Tuning a nanobody against the FliW protein of Curtobacterium

The surface this nanobody covered on FliW, a flagellar assembly protein from an unclassified Curtobacterium, was built from beta strands and their adjoining loops, with charged side chains lying beside hydrophobic ones. A structure prediction model supplied every structure and binding outcome described here, and none was measured.

Target sequence, possibly one domain of the protein: MTTTALTFPTPIAGLSPLRDYTLAPVPDTDGVYALQSVDRPEIRFHILNAATHIPAYQPLPNTDDLDVFVIVTAQRGHDRLHVNLLAPIVVNRTAGTAEQVILPDPDRYPLDVPLTDLIAA

Starting nanobody sequence: QVQLVESGGGLVQAGDSLRLSCAASGRTFSTSDFGWFRQALGKEREFVAVIWWLDDGTYYTDSVKGRFTISRDNAKNTVYLQMNSLKPEDTAVYYCARASRSPGAYVIDEDEYDYWGQGTQVTVSS

Computed backbone of the complex, before any changes:
Amino acid sequence: MTTTALTFPTPIAGLSPLRDYTLAPVPDTDGVYALQSVDRPEIRFHILNAATHIPAYQPLPNTDDLDVFVIVTAQRGHDRLHVNLLAPIVVNRTAGTAEQVILPDPDRYPLDVPLTDLIAA
Amino acid sequence: QVQLVESGGGLVQAGDSLRLSCAASGRTFSTSDFGWFRQALGKEREFVAVIWWLDDGTYYTDSVKGRFTISRDNAKNTVYLQMNSLKPEDTAVYYCARASRSPGAYVIDEDEYDYWGQGTQVTVSS
Repeated sequence: MTTTALTFPTPIAGLSPLRDYTLAPVPDTDGVYALQSVDRPEIRFHILNAATHIPAYQPLPNTDDLDVFVIVTAQRGHDRLHVNLLAPIVVNRTAGTAEQVILPDPDRYPLDVPLTDLIAA
Repeated sequence: QVQLVESGGGLVQAGDSLRLSCAASGRTFSTSDFGWFRQALGKEREFVAVIWWLDDGTYYTDSVKGRFTISRDNAKNTVYLQMNSLKPEDTAVYYCARASRSPGAYVIDEDEYDYWGQGTQVTVSS
């Protein structure tokens, strides 16, 4: 996958009025990307394709032609990456658009989960 | 506990190059974002550059773009700032800092950094 321009018709929460981003694959990884603001390039997220890394995470109905991503954070320790399951980023690559979706059940979809807990099944 | 120690500062002429090093101790080097900041005499400390841990992506303040390069070596637990075409206005104490978590949406804000080095003086004479 190559670098793609994306527009968020509704800005990411807390980042109004930023709407234009680039989505770029991280070299030598599979399903890992940098999402970076065009207008404020110091604003940058690392995101994982859920279908690639967390296939059991299917929080939305049929998403044909959509990619679901989760934001990744580094915590203490090298092997403890954490992901945000509560607020996935949904990308429509055909339309060139993206949306952050806040899910309704934080007990089922926690904000901050060690990635290794999700892939050990 | 993390310690950051800067080195490589000194007195140089305008147009010269210097390379600063920031040796990091502690357990989280390869999963941390690092920044360089600088403080000129009588001014507030300002952001210079950041390197993101996941893909070594970088971002620079406008006044140093094209002249300065931040990089890192995970095997040596060291962050570098290569400073080319130095100008007298680059004169400052340079600080290395580690972000308190990644990714920081506000990497230019010094409050996003939890560990700081002691600083190394760079003086550029005309």

Residues are numbered sequentially along each chain, not by an antibody scheme. In the starting model, the binder's CDR2 laid W52 against target E42, R44 and H46, W53 against target L81, and L54 against target V26, V32 and H46. Binder D55 formed a salt bridge with target R44, and Y59 rested on target P41 and E42. In CDR3, S102 made a backbone-to-backbone hydrogen bond with target A74, P103 touched target F45 and T73, and V107 and I108 leaned on target E42. Each step below changed the binder and was compared with the running best.

The first step paired Y59R in CDR2 with V107I in CDR3, and predicted affinity decreased. Both original residues had touched target E42, but the variant could not be placed reliably. An arginine near a glutamate might seem attractive, yet it gave up the aromatic ring that lay on target P41. Neither swap could be blamed alone, and both were dropped.

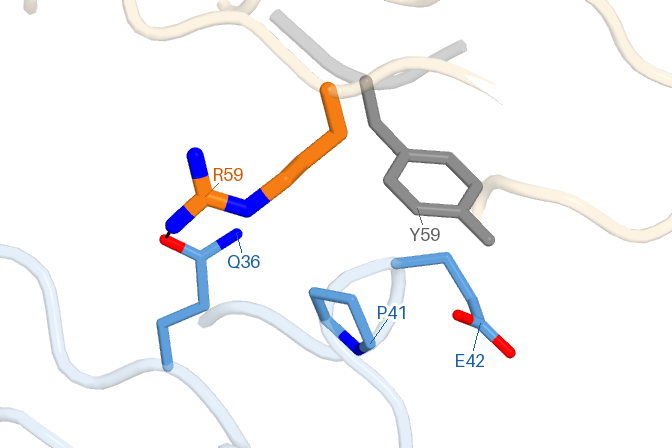
Y59R near target Q36, P41 and E42, with the old side chain gray, the new one orange and target residues blue. Throughout, dashed lines are the polar contacts of just the one model drawn; the description keeps to bonds found in a majority of the models.

The CDR3 swap S102I left predicted affinity about the same. Serine had bonded through its backbone to target A74, whereas isoleucine kept no consistent contact, and binder L54 and P103 lost target V32 and F45, respectively. The contacts did not explain why these losses cost so little. Serine stayed.

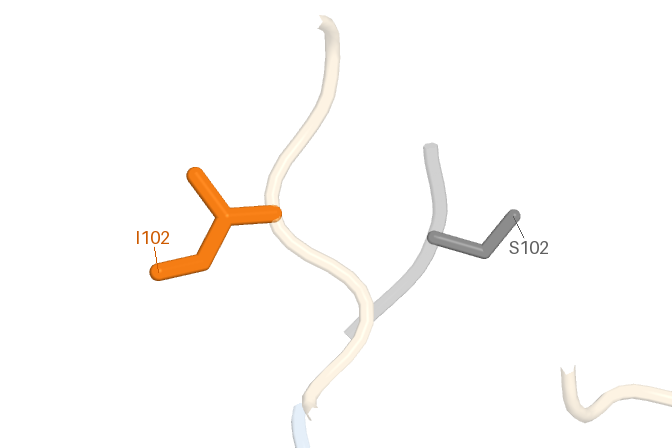
S102I, with the old binder laid onto the new pose and no target residue close enough to draw.

Next door, P103D was computed to be neutral. Proline had packed against target F45 and T73, while aspartate only grazed these, R44 and V72. Binder Y106 gained contacts with target G14 and L15, and S102 a hydrogen bond to the target A74 backbone, perhaps offsetting the looser packing. The swap was not kept.

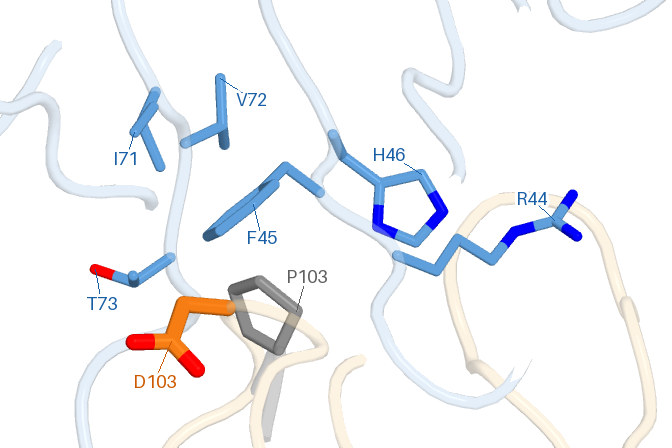
P103D beside target R44, F45, H46, V72 and T73.

With G104P, also in CDR3, predicted affinity increased. Glycine had only brushed target E42, and proline only brushed target R44, so direct contact offered little explanation. Replacing the most flexible residue with the most constrained may have held the loop in a suitable shape. This variant became the running best.

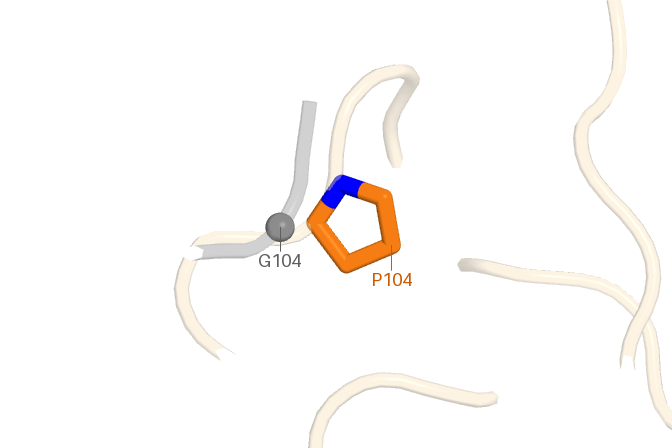
G104P, with no target residue close enough to draw.

The CDR2 pair W52E and W53Q made the modelled interaction far weaker. W52 had been lying across target Q36, R44 and H46, with W53 lightly touching target A74 and L81, and without them no dependable pose emerged. Smaller polar side chains probably could not replace the broad indole surfaces, although the two losses could not be separated. Both tryptophans were retained.

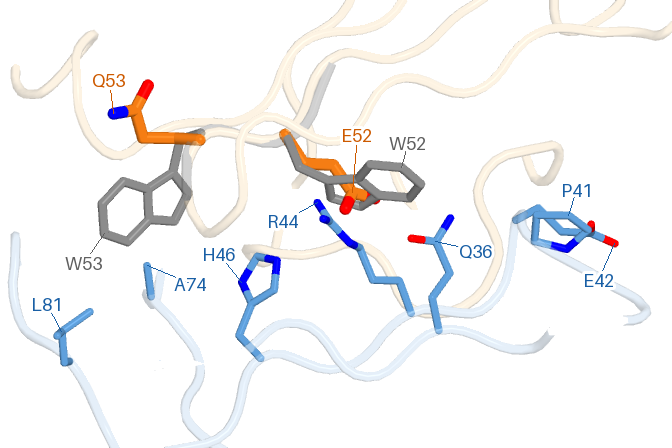
W52E and W53Q laid onto the earlier pose, near target Q36, E42, R44, H46, A74 and L81.

P103V in CDR3 scored far below the running best in the prediction. Proline had been resting on target F45 and H46, and the valine variant had no trustworthy placement. Since aspartate had been tolerated, proline was not indispensable. Valine's branching next to the backbone may have suited the loop poorly, particularly with P104 now adjacent. It was discarded.

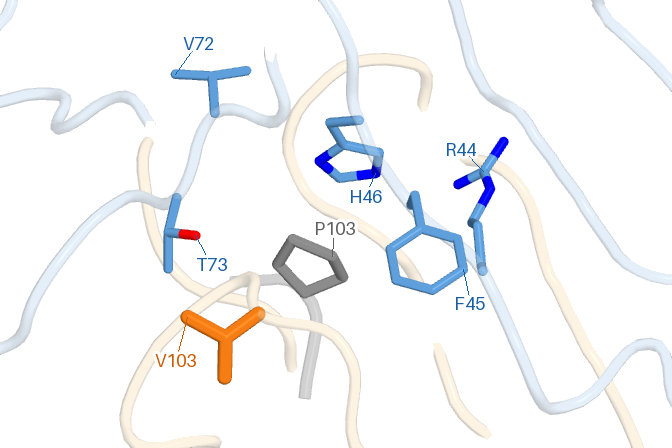
P103V laid onto the earlier pose, near target R44, F45, H46, V72 and T73.

For R98V, at the base of CDR3, the predicted effect was positive. The arginine had sat close to target R76, putting like charges together. Valine instead packed against R76, as did binder Y115, while binder A99 made a backbone hydrogen bond to it and W53 settled onto target A74. Removing the repulsion plausibly let the surfaces approach. The swap joined G104P in the running best.

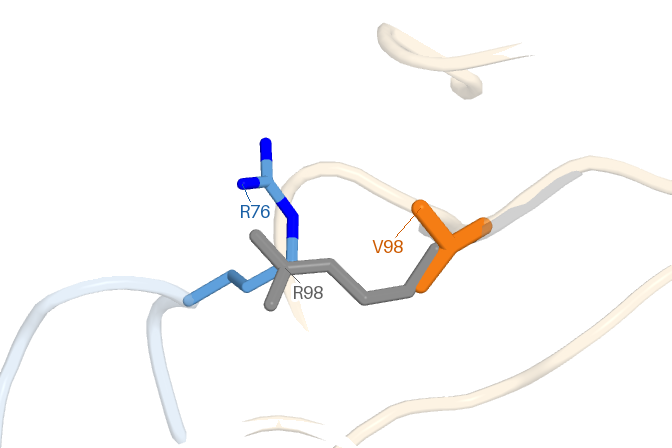
R98V beside target R76.

The CDR2 swap L54I produced no clear change in predicted affinity. Isoleucine kept leucine's contacts with target V26 and H46 but missed V32, and binder W53, D55 and I108 each gave up some packing. This greasy patch apparently accepted either isomer, and leucine remained.

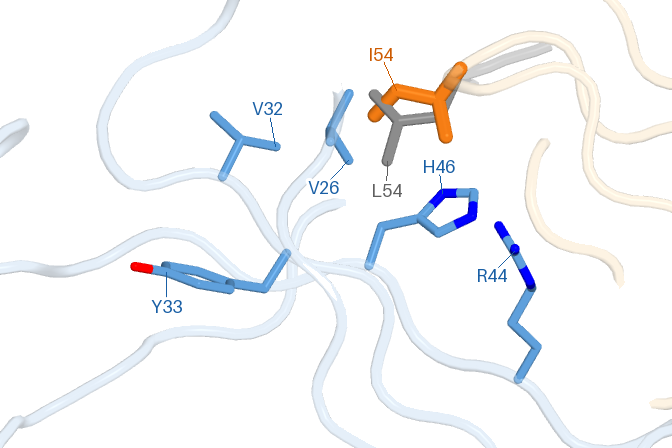
L54I among target V26, V32, Y33, R44 and H46.

S102N in CDR3 was computed to be strongly unfavorable. The backbone hydrogen bond to target A74 dwindled to a glancing touch. Binder L54 lost target V26 and V32, and V98 lost target R76, although D55 gained target H46 and W52 gained target E42. The larger side chain may have disturbed how this design was seated, and it was rejected.

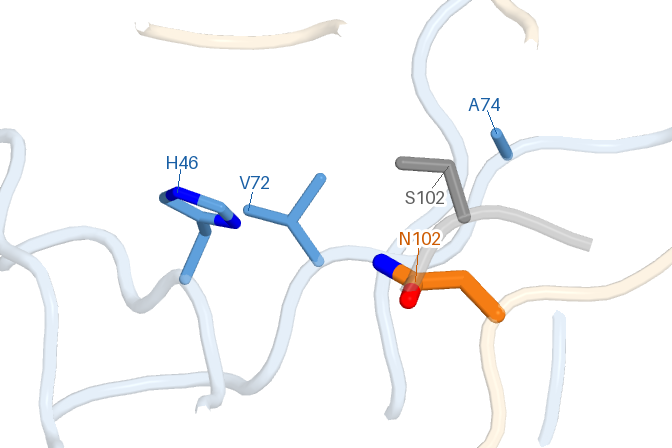
S102N near target H46, V72 and A74, with the old binder laid onto the new pose.

When G57A in CDR2 was combined with A99P in CDR3, the modelled interaction got stronger. Position 57 only skimmed target R44 before and after. Proline lacked alanine's backbone hydrogen bond to target R76, and V98 no longer packed there either. Binder W52 gained target E42, while D55 lost target V26. These contacts did not account for the gain. Both swaps restrict the backbone, so loop stiffening was a possible cause, but neither could be credited alone. Both were carried forward.

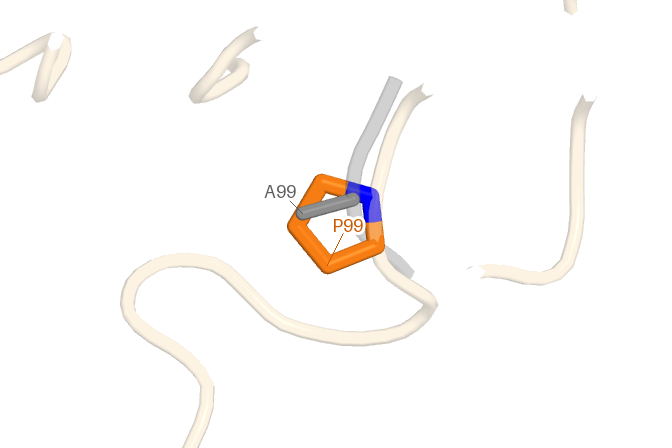
A99P, with no target residue close enough to draw.

The predicted effect of Y106R in CDR3 was negligible. Tyrosine had lain against target L15, and arginine found no lasting partner, which suggested that this contact contributed little. The running best was unchanged.

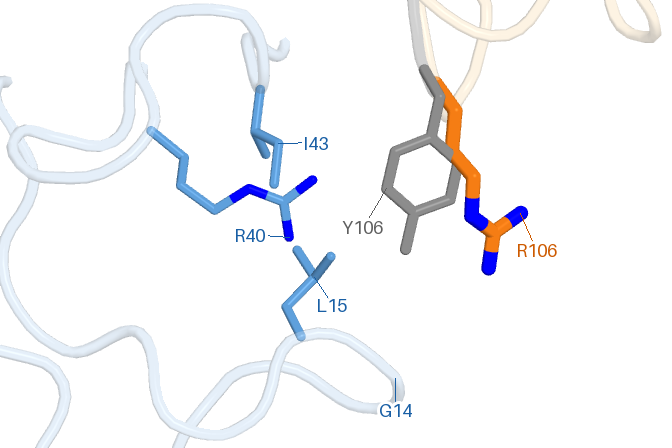
Y106R near target G14, L15, R40 and I43.

After D55S in CDR2, predicted affinity decreased sharply. Serine still hydrogen bonded to target R44, but the salt bridge was gone and the binder shifted. Binder W52 and P103 lost target H46, and L54 lost target V32. The charge pair seemed to anchor the surrounding packing in a way a neutral hydroxyl could not, so aspartate stayed.

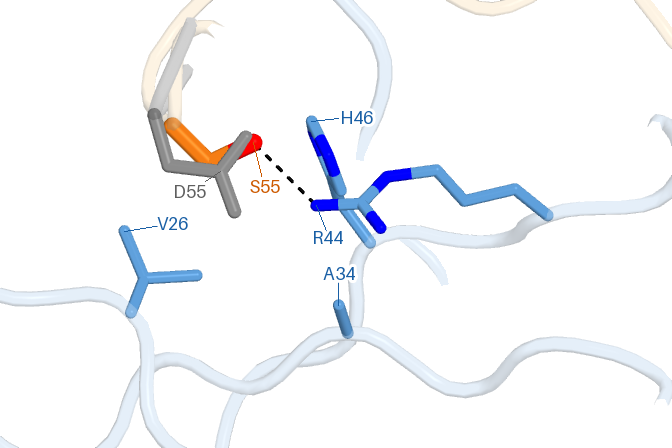
D55S near target V26, A34, R44 and H46.

S102I, applied to the current running best, made the modelled interaction much weaker. Isoleucine merely grazed target T73 and A74, without the backbone hydrogen bond. Binder P103 came away from target H46 and T73, and L54 from target V32, despite added contacts from D55. The same swap had been neutral in the starting design, so the CDR3 loop, now richer in proline, may have become less able to accommodate a larger residue. It was set aside.

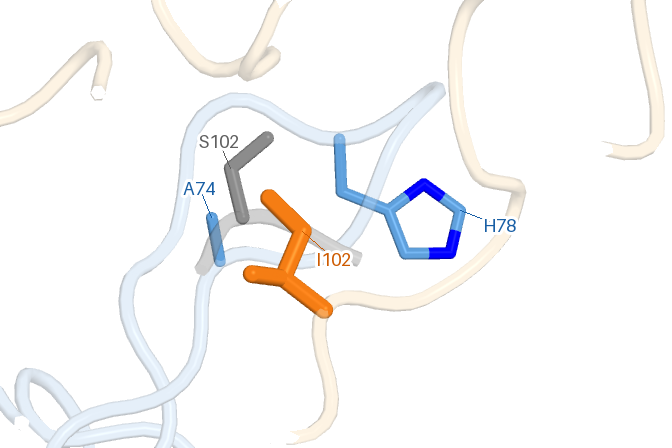
S102I near target A74 and H78.

Together, S32D in CDR1 and R101G in CDR3 had a large negative predicted effect. R101 had hydrogen bonded to target T73 and packed on target Q75, whereas glycine only skirted target A74. Position 32 went from no regular contact to a faint one with target Q75. The binder moved, losing the hydrogen bonds from S102 to target A74 and from Y59 to target E42, though D55 and A57 gained contacts. Losing arginine's grip was a plausible cause, but the swaps were not tested apart. Neither was kept.

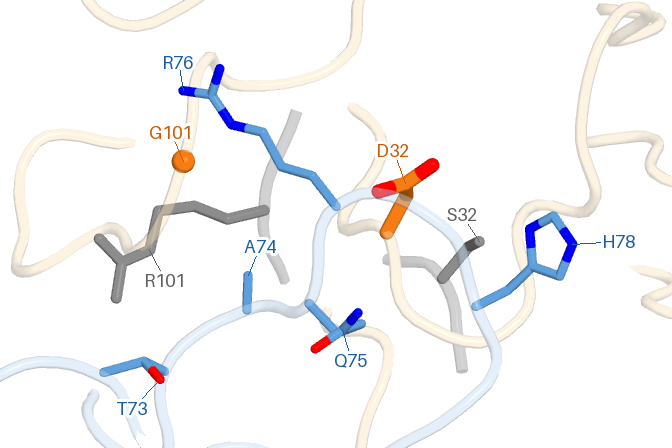
R101G and S32D near target T73, A74, Q75, R76 and H78.

Y59Q in CDR2 was computed to be highly unfavorable. Tyrosine had covered target P41 and E42 and hydrogen bonded to the latter, while glutamine retained only the contact with P41. As the earlier variant containing arginine also hinted, a flexible polar chain seemed a poor substitute for a ring bearing a hydroxyl. Tyrosine was retained.

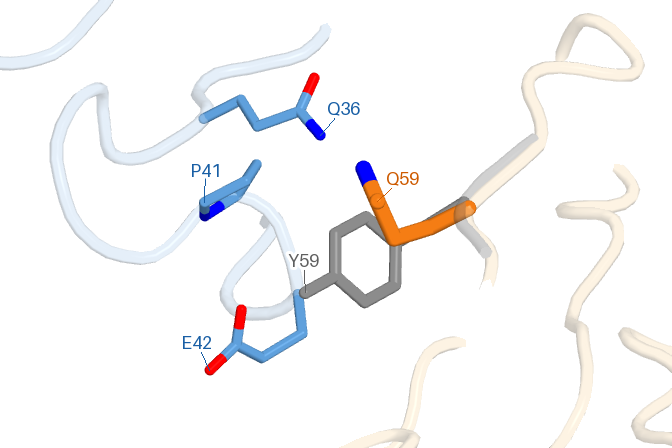
Y59Q beside target Q36, P41 and E42.

The best design overall carried G57A, R98V, A99P and G104P. Its predicted affinity was far above that of the start, and its interface was modelled with confidence.

Final nanobody sequence: QVQLVESGGGLVQAGDSLRLSCAASGRTFSTSDFGWFRQALGKEREFVAVIWWLDDATYYTDSVKGRFTISRDNAKNTVYLQMNSLKPEDTAVYYCAVPSRSPPAYVIDEDEYDYWGQGTQVTVSS

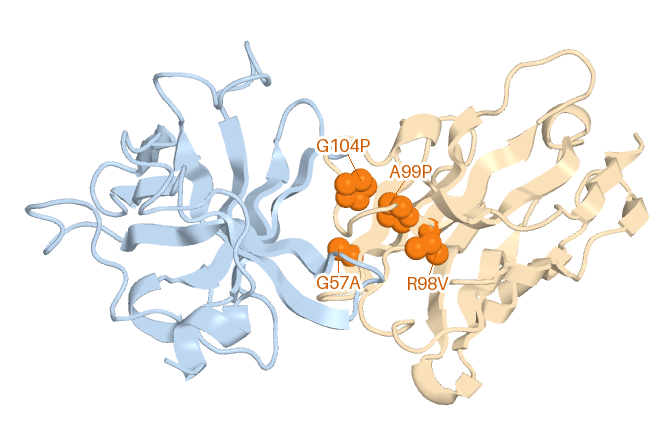
The final complex, with the target pale blue, the binder pale orange and side chains that differ from the start as orange spheres.

Against this target, the predictions favored an interface carried by CDR2: a negative charge at binder position 55 for target R44, tyrosine at 59 for target P41 and E42, and leucine or isoleucine at 54 for the patch around target V26. They also favored keeping the tryptophans at 52 and 53, tested only as a pair, over target R44, H46 and L81. In CDR3, they supported a small serine at 102 with its backbone bonded to target A74, proline at 103, and probably arginine at 101 for target T73 and Q75, while position 106 was more forgiving. The computed gains came from replacing a positive charge near target R76 with valine and from swaps likely to restrain the loops, namely P104 and the A57 and P99 pair. The models argued against like charges facing each other, trading the CDR2 aromatics for flexible polar chains, valine at 103, and larger residues at 102 in the proline-rich loop.